# Design review: a minibinder against a Bacillales peroxiredoxin-like family protein

Target, a peroxiredoxin-like family protein from Bacillales: MNDFQLPDATGKMISIMDKLKDGPVILTFYRGGWCPYCNLELNAYQREFKEIQETGATLMAISPETPDASLSTKEKNELEFIVLSDEKNNVAKQFNLVFSMPDYLIEVYQQSGLDVAGHNGNEDWELPKPATFVIDTSGKIVFAEVNSDYTKRTEPSKVIEIASKY

Starting binder: NKDDKIMKILRKLIDRIEEIIENEDDFEDGDEDIEELGLLMDAVLAMLQYAEANGIKLSEEIKKLLRKAIRKVSKYDPTFEEFVEELLR

Backbone model:
């Protein structure tokens, strides 16, 4: 896979290749702290965070939210793992995950006052599909699960089992 | 009115969910309707959480419609049912 660098929730640039020197990387794509299913998944990963660390893996959660919105998501869910800001979905596009929200749903969010565009810092209304990858220290993707069914997410126990092999 | 806007939005989302489910016996992976259903269910949950956070009370009509819809959706996503029932307490 190609290298990338993204800011974390504090604005510090994180390189995936640098983290891969320390062990495998678990990379999970989510939409934002406004997304209930995403918050459920992030909390599930947090409950298993100690076991993830015991595998030697680095857990990174990626969304199109700005660094400030990513910090709010991290604080709201009390997350201890790395939370990255992928503004404009530049990395998610490299993983072929990006889709455009249907127009009628854009209107729903705009009319509600729930400011999705503010969370992302733009009006693109592009979102990543839910996805989780495990990447070994050589940069090879050894596990990939991309869910067209928006409500289905990868179980942390499955990812832990995979990561423990690398 | 913020309360009225959320009720209208929820009704619109519920109606579309019902329409998708009524027209499909089974969904296949990669089916555009299953992908749209997931987006709709997430939008419903987001609106319910938004309403709760802002002190917006759901009408009894909307609660009844939601409960009817979640019974139809539960075979596809039992987590959705749990979320909705939690928010409707």
């Amino acid at each position: 896979m190609n290298d990338f660098q993204l800011p974390d929730a504090t604005g510090k640039m994180i390189s995936i290749m640098d983290k891969l020197k320390d062990g495998p990387v678990i990379l999970t794509f989510y939409r934002g702290g406004w997304c209930p299913y995403c918050n459920l998944e992030l909390n599930a990963y947090q409950r298993e965070f100690k076991e993830i660390q015991e595998t030697g893996a680095t857990l990174m959660a990626i969304s199109p939210e700005t660094p400030d919105a990513s910090l709010s998501t991290k604080e709201k869910n009390e997350l201890e793992f790395i939370v990255l800001s992928d503004e404009k979905n530049n990395v998610a596009k490299q993983f072929n995950l990006v889709f455009s929200m249907p127009d009628y749903l854009i209107e729903v969010y705009q009319q509600s006052g729930l400011d999705v565009a503010g969370h992302n810092g733009n009006e693109d209304w592009e979102l990543p599909k839910p996805a989780t990858f495990v990447i070994d220290t050589s940069g090879k993707i050894v596990f990939a699960e991309v869910n067209s069914d928006y409500t289905k997410r990868t179980e942390p126990s499955k990812v832990i089992e995979i990561a423990s092999k690398y | 009115n913020k309360d009225d806007k959320i009720m209208k939005i929820l009704r619109k989302l519920i109606d579309r969910i019902e329409e998708i489910i009524e027209n499909e016996d089974d969904f296949e992976d990669g089916d555009e309707d299953i992908e749209e259903l997931g987006l709709l269910m997430d939008a419903v949950l987001a609106m319910l959480q938004y309403a709760e956070a802002n002190g917006i009370k759901l009408s009894e009509e909307i609660k009844k419609l939601l409960r009817k819809a979640i019974r139809k959706v539960s075979k596809y996503d039992p987590t959705f049912e749990e979320f909705v029932e939690e928010l409707l307490r």

All structures and binding outcomes described here are model predictions, and none has been measured.

## Helix 2 and its flanking helices

The first variant, R16Q/G38N/L45V, is computed to be unfavorable relative to the starting design. In binder helix 2, N38 adds hydrogen bonds to the backbone of target S148 and Y150, while the shorter V45 keeps target P36 but loses Y37. Position 16, in helix 1, only grazes target Y104 either way. The binder shifts, perhaps to accommodate a side chain where glycine had none, and its I6 and I9 leave target S112.

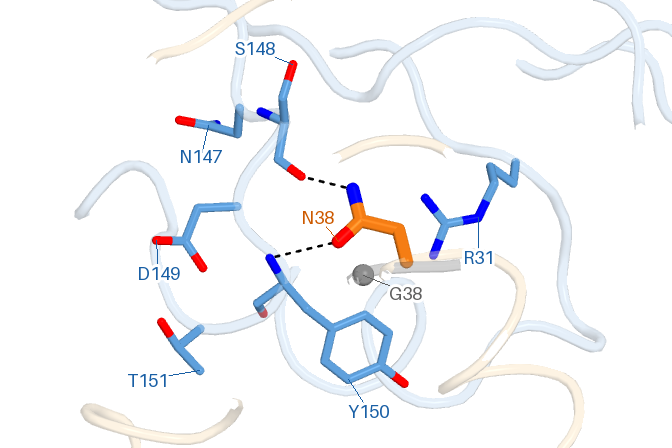
G38N beside target S148, D149 and Y150, with the old side chain in gray, the new in orange and target residues in blue. The close-ups each come from a single predicted structure, whose polar contacts are dashed; a bond that most other predictions lack is treated as absent in the text.

K2L/K5R/K8Q/Y50F is computed to be favorable and becomes the running best. In helix 1, R5 packs against target Q111, which lysine only brushed; L2 skims target S112, and Q8 makes no lasting contact. In helix 2, F50 gives up tyrosine's hydrogen bond to the target S112 backbone but packs on S112, G113 and L114. A nonpolar ring plausibly suits this glycine and leucine surface, though its contribution is not isolated.

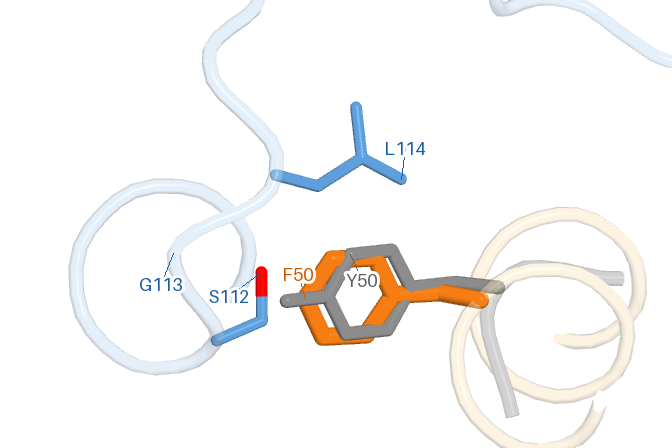
Y50F with target S112, G113 and L114.

Added to that design, I9A/F83L is computed to be favorable and is carried forward. Both side chains shrink: position 9 in helix 1 withdraws from target V108, Q111 and S112, and position 83 in helix 4 from target P36 and L40. Meanwhile, binder R5 reaches target S112, and binder K12 packs on target V108 and hydrogen bonds to Q111. Less bulk may let these longer neighbors settle against the target.

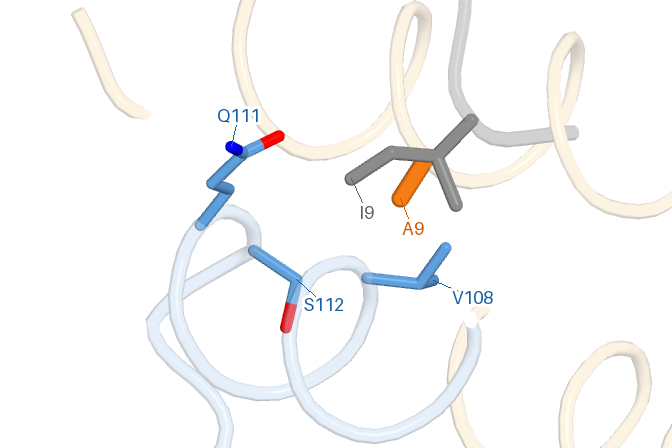
I9A with target V108, Q111 and S112.

## The central face of helix 2

E35L/E36Y/L39I/D42Q, all in helix 2, is computed to be unfavorable and is dropped. L35 loosens from target S148, and Y36 trades glutamate's hydrogen bond with target Y104 for packing on P102. The β-branched I39 keeps target F99 and L105 but loses P102 and Y150. Q42 hydrogen bonds to target R31 in place of the Y37 backbone. Thinner packing and the lost Y104 bond may outweigh the additions.

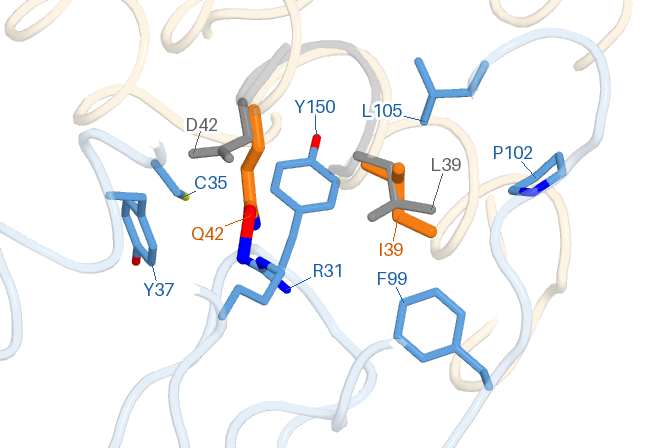
D42Q and L39I among target R31, C35, Y37, F99, P102, L105 and Y150.

For A43N/F80L, the result is computed to be strongly unfavorable. N43 in helix 2 adds a hydrogen bond to target Y109, where alanine simply packed, and position 80 in helix 4 stays marginal near target Y37. Binder D42 loses its hold on target Y37, and binder A46 leaves target P36. A larger side chain at 43 may wedge the helix away from that site.

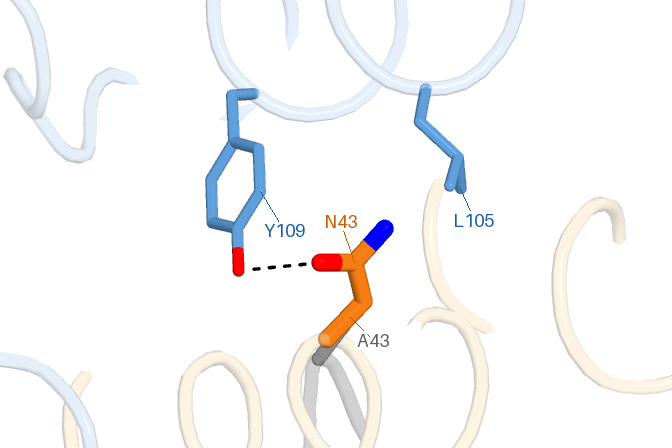
A43N with target L105 and Y109.

## Along the target's Y104–L114 stretch and nearby loops

R5F/R16Q/F50Y/L83I is computed to be very unfavorable. In helix 1, F5 packs on target V108, Q111 and S112 but cannot supply arginine's hydrogen bond to the Q111 backbone, and Q16 slackens against target Y104. Y50 regains its bond to the target S112 backbone while losing G113 and L114, and I83 packs on target L40. Binder K12 also loses target V108 and Q111, so a disrupted helix 1 is one likely cost.

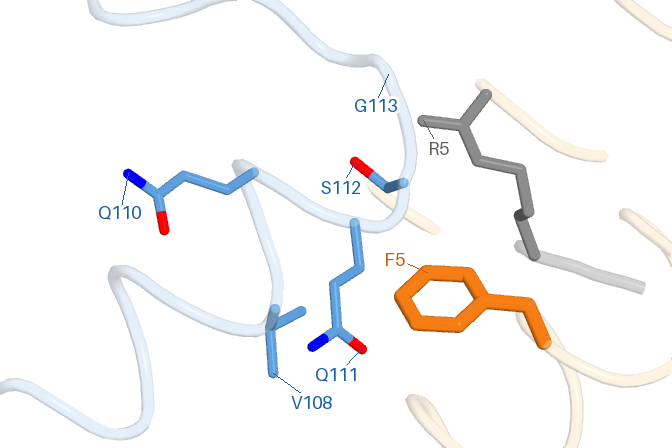
R5F with target V108, Q110, Q111 and S112.

A large change, computed to be unfavorable, follows R5H/D42S/A46V/Q49H. H5 keeps the bond to the target Q111 backbone but no longer packs on that residue. In helix 2, the short S42 loses target C35, Y150 and the Y37 backbone bond, and H49 leaves target P36. V46 extends to target W34 and Y109, which apparently cannot compensate for the losses on either side.

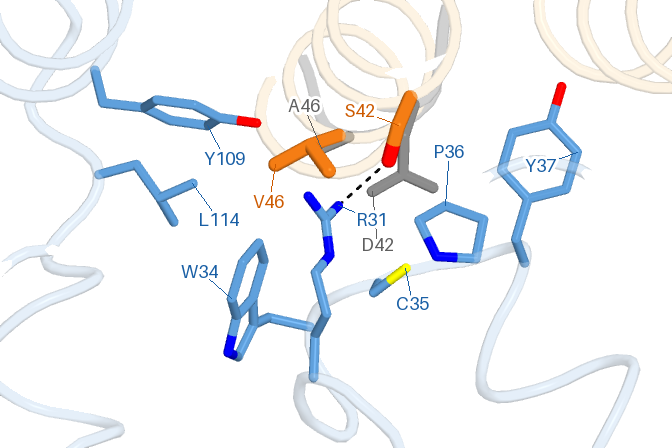
D42S and A46V with target W34, C35, P36, Y37 and Y109.

K12N/L13Y/I34N/E35Q is also computed to be strongly unfavorable. In helix 2, N34 and Q35 form new hydrogen bonds along target N147–Y150. In helix 1, Y13 bonds to the target V108 backbone, Q111 and S112, while the shorter N12 loses the target entirely. The binder moves, and its R5 detaches from target Q111 and S112. The new bonds seem to come at the expense of the earlier placement.

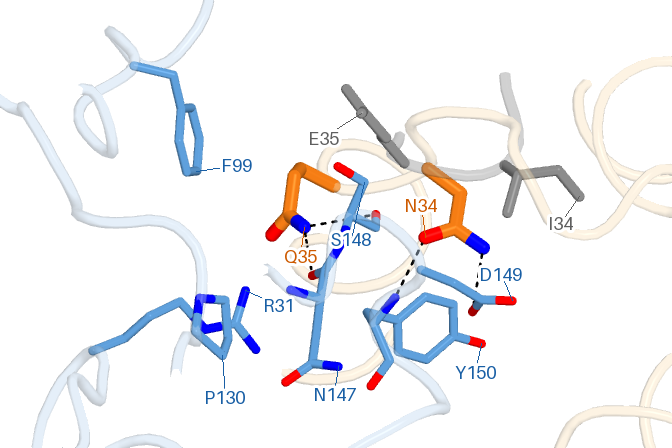
E35Q and I34N with target F99, N147, S148, D149 and Y150.

L13F/E36G/M41L is computed to be unfavorable. F13 broadens helix 1 packing from target V108 to L105 and Y109. In helix 2, G36 forfeits the hydrogen bond to target Y104, and position 41 stays peripheral to target Y37 and T151. Binder D42 also loses its bond to the target Y37 backbone. Glycine's poor helix propensity could add to the cost.

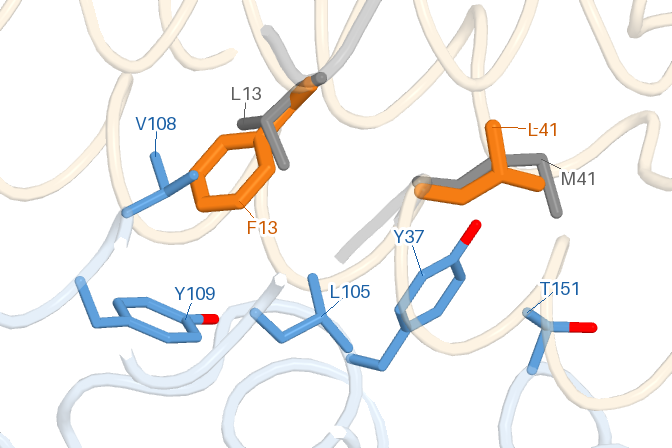
L13F and M41L with target Y37, L105, V108, Y109 and T151.

## Between the target's R31–Y37 and S148–T151 segments

With L39A/Y76H/F80W, the change is computed to be unfavorable, leaving the running best in place. A39 retains only target F99, giving up P102, L105 and Y150. H76 in helix 3 packs on target T151, and W80 in helix 4 packs on target Y37 and Y150 and bonds to the Y150 backbone. As with L39I, the loss of leucine's reach into a hydrophobic patch is a plausible cause.

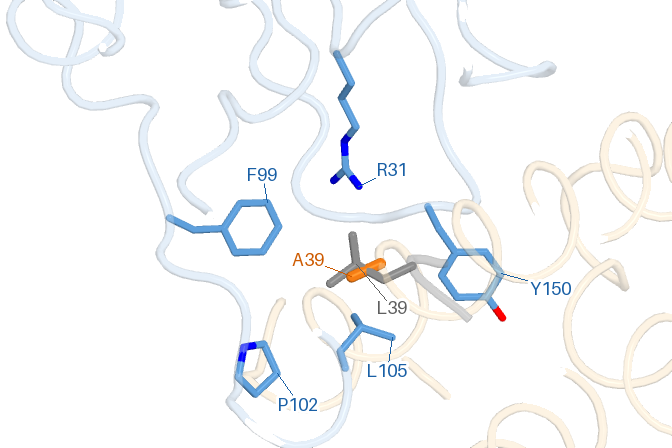
L39A with target F99, P102, L105 and Y150.

K12R/D42E/L45T is computed to be favorable and becomes the running best. R12 keeps lysine's contacts with target V108 and Q111 and adds a salt bridge to E107. E42, one methylene longer than aspartate, leaves target Y37 and Y150 to form a salt bridge with R31 and pack on W34 and C35. T45 preserves packing on target P36 and Y37. Charge pairing probably helps, though the substitutions are not separated. The Y37 backbone bond, lost in several unfavorable variants, appears dispensable here.

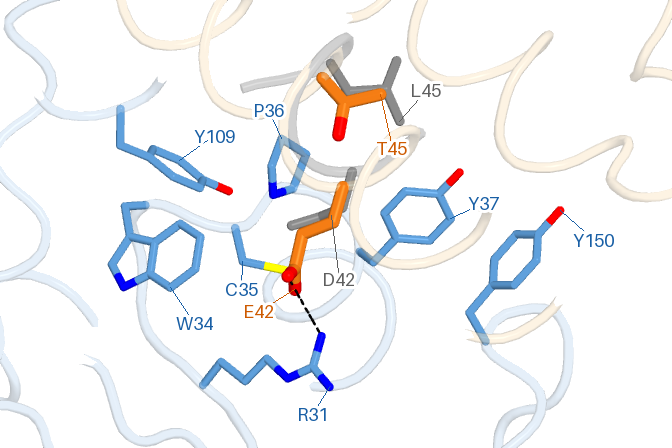
D42E and L45T with target R31, W34, C35, P36 and Y37.

Against this design, E35D/A43I/F50W/D77N is computed to be strongly unfavorable. D35 lies close to the like charge of target D149. I43 adds packing on target L105, W50 keeps target L114 but loses G113, and N77 in a binder loop hydrogen bonds to target T151 instead of Y37. Binder R5 loses its bonds to the target Q110 and Q111 backbone. Repulsion and excess bulk at 43 or 50 may each contribute.

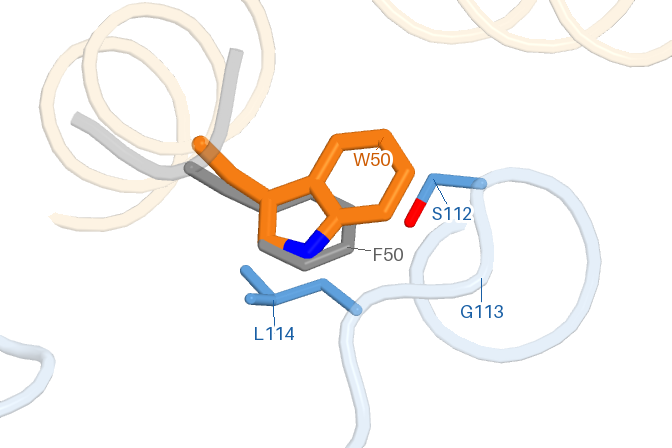
F50W with target S112, G113 and L114.

## The interface rim

G38S/A53E is computed to be neutral and is not kept. In helix 2, S38 packs on target D149 and Y150 and bonds to the Y150 backbone, which glycine barely approached. E53 forms a salt bridge with target K76, where alanine made no contact. Exposed polar pairs may gain little over their interactions with water.

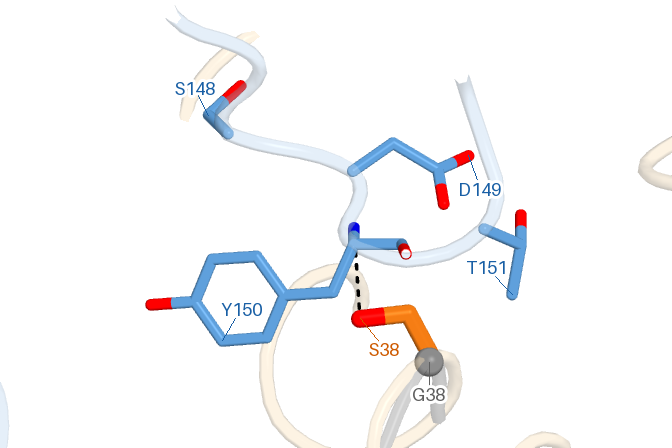
G38S with target S148, D149, Y150 and T151.

The outcome of G38S/E52K/P78Q is likewise computed to be neutral, so the running best stands. S38 makes the same new contacts, while position 52 in helix 2 and position 78 in helix 4 stay clear of the target before and after. This suggests that serine at 38 is tolerated but adds little.

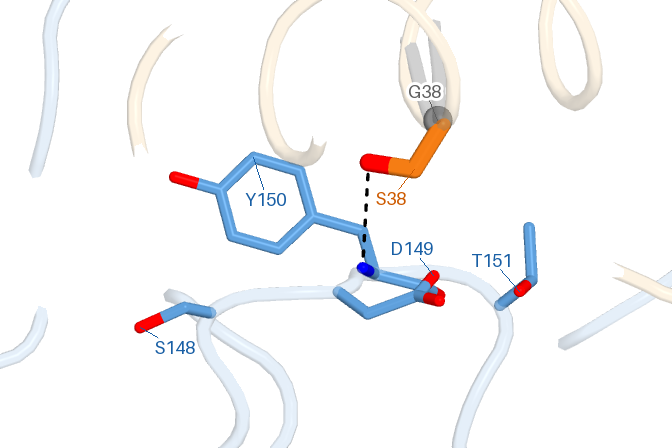
G38S near target D149, Y150 and T151.

G38S/M41A/A53E is computed to be essentially neutral and is not adopted. S38 again bonds to the target Y150 backbone, and E53 pairs with target K76. A41 still packs on target Y37, so methionine's length seems unnecessary at this helix 2 position.

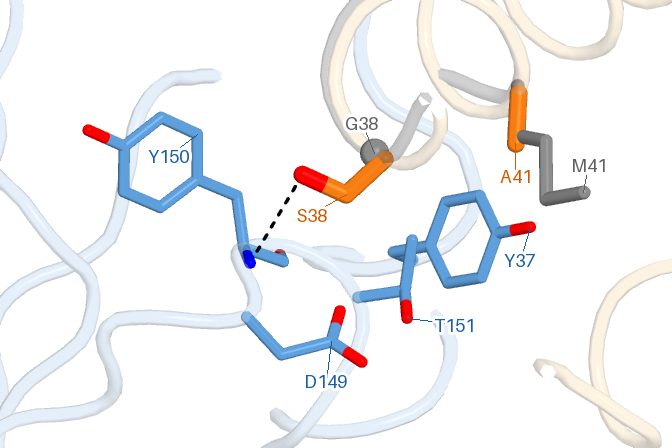
G38S and M41A with target Y37, D149, Y150 and T151.

## What the predictions favor

The best design overall combines K2L/K5R/K8Q/Y50F, I9A/F83L and K12R/D42E/L45T. It is computed to be far more favorable than the start, with a confidently predicted interface.

Final binder: NLDDRIMQALRRLIDRIEEIIENEDDFEDGDEDIEELGLLMEAVTAMLQFAEANGIKLSEEIKKLLRKAIRKVSKYDPTFEELVEELLR

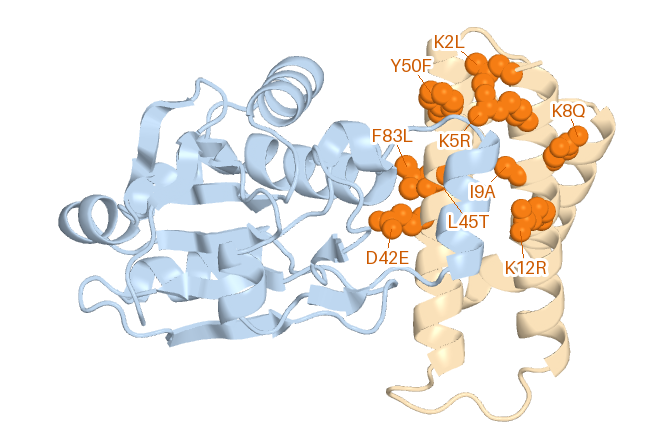
The final complex, with the target pale blue, the binder pale orange and side chains that differ from the start as orange spheres.

Because substitutions come in groups, preferences at single positions are inferences. On binder helix 2, the predictions favor leucine at 39 against target F99, P102 and L105, alanine at 43 against target Y109, and phenylalanine at 50 over target G113 and L114. Glutamates at 36 and 42 engage target Y104 and R31, while T45, A46 and Q49 cover the target's G33–Y37 segment. Binder D77 and L83 support that region from the side.

On helix 1, they favor long, basic side chains around a small A9: R5 bonds to the target Q110 and Q111 backbone, and R12 pairs with target E107.

The changes to avoid are enlarging 43, replacing L39 or E36, placing aspartate at 35 near target D149, and breaking the contacts of binder positions 5 and 12. Extra polar contacts with target S148–Y150 or K76 bring no predicted gain in these variants, and both variants that shift the binder are computed to be unfavorable.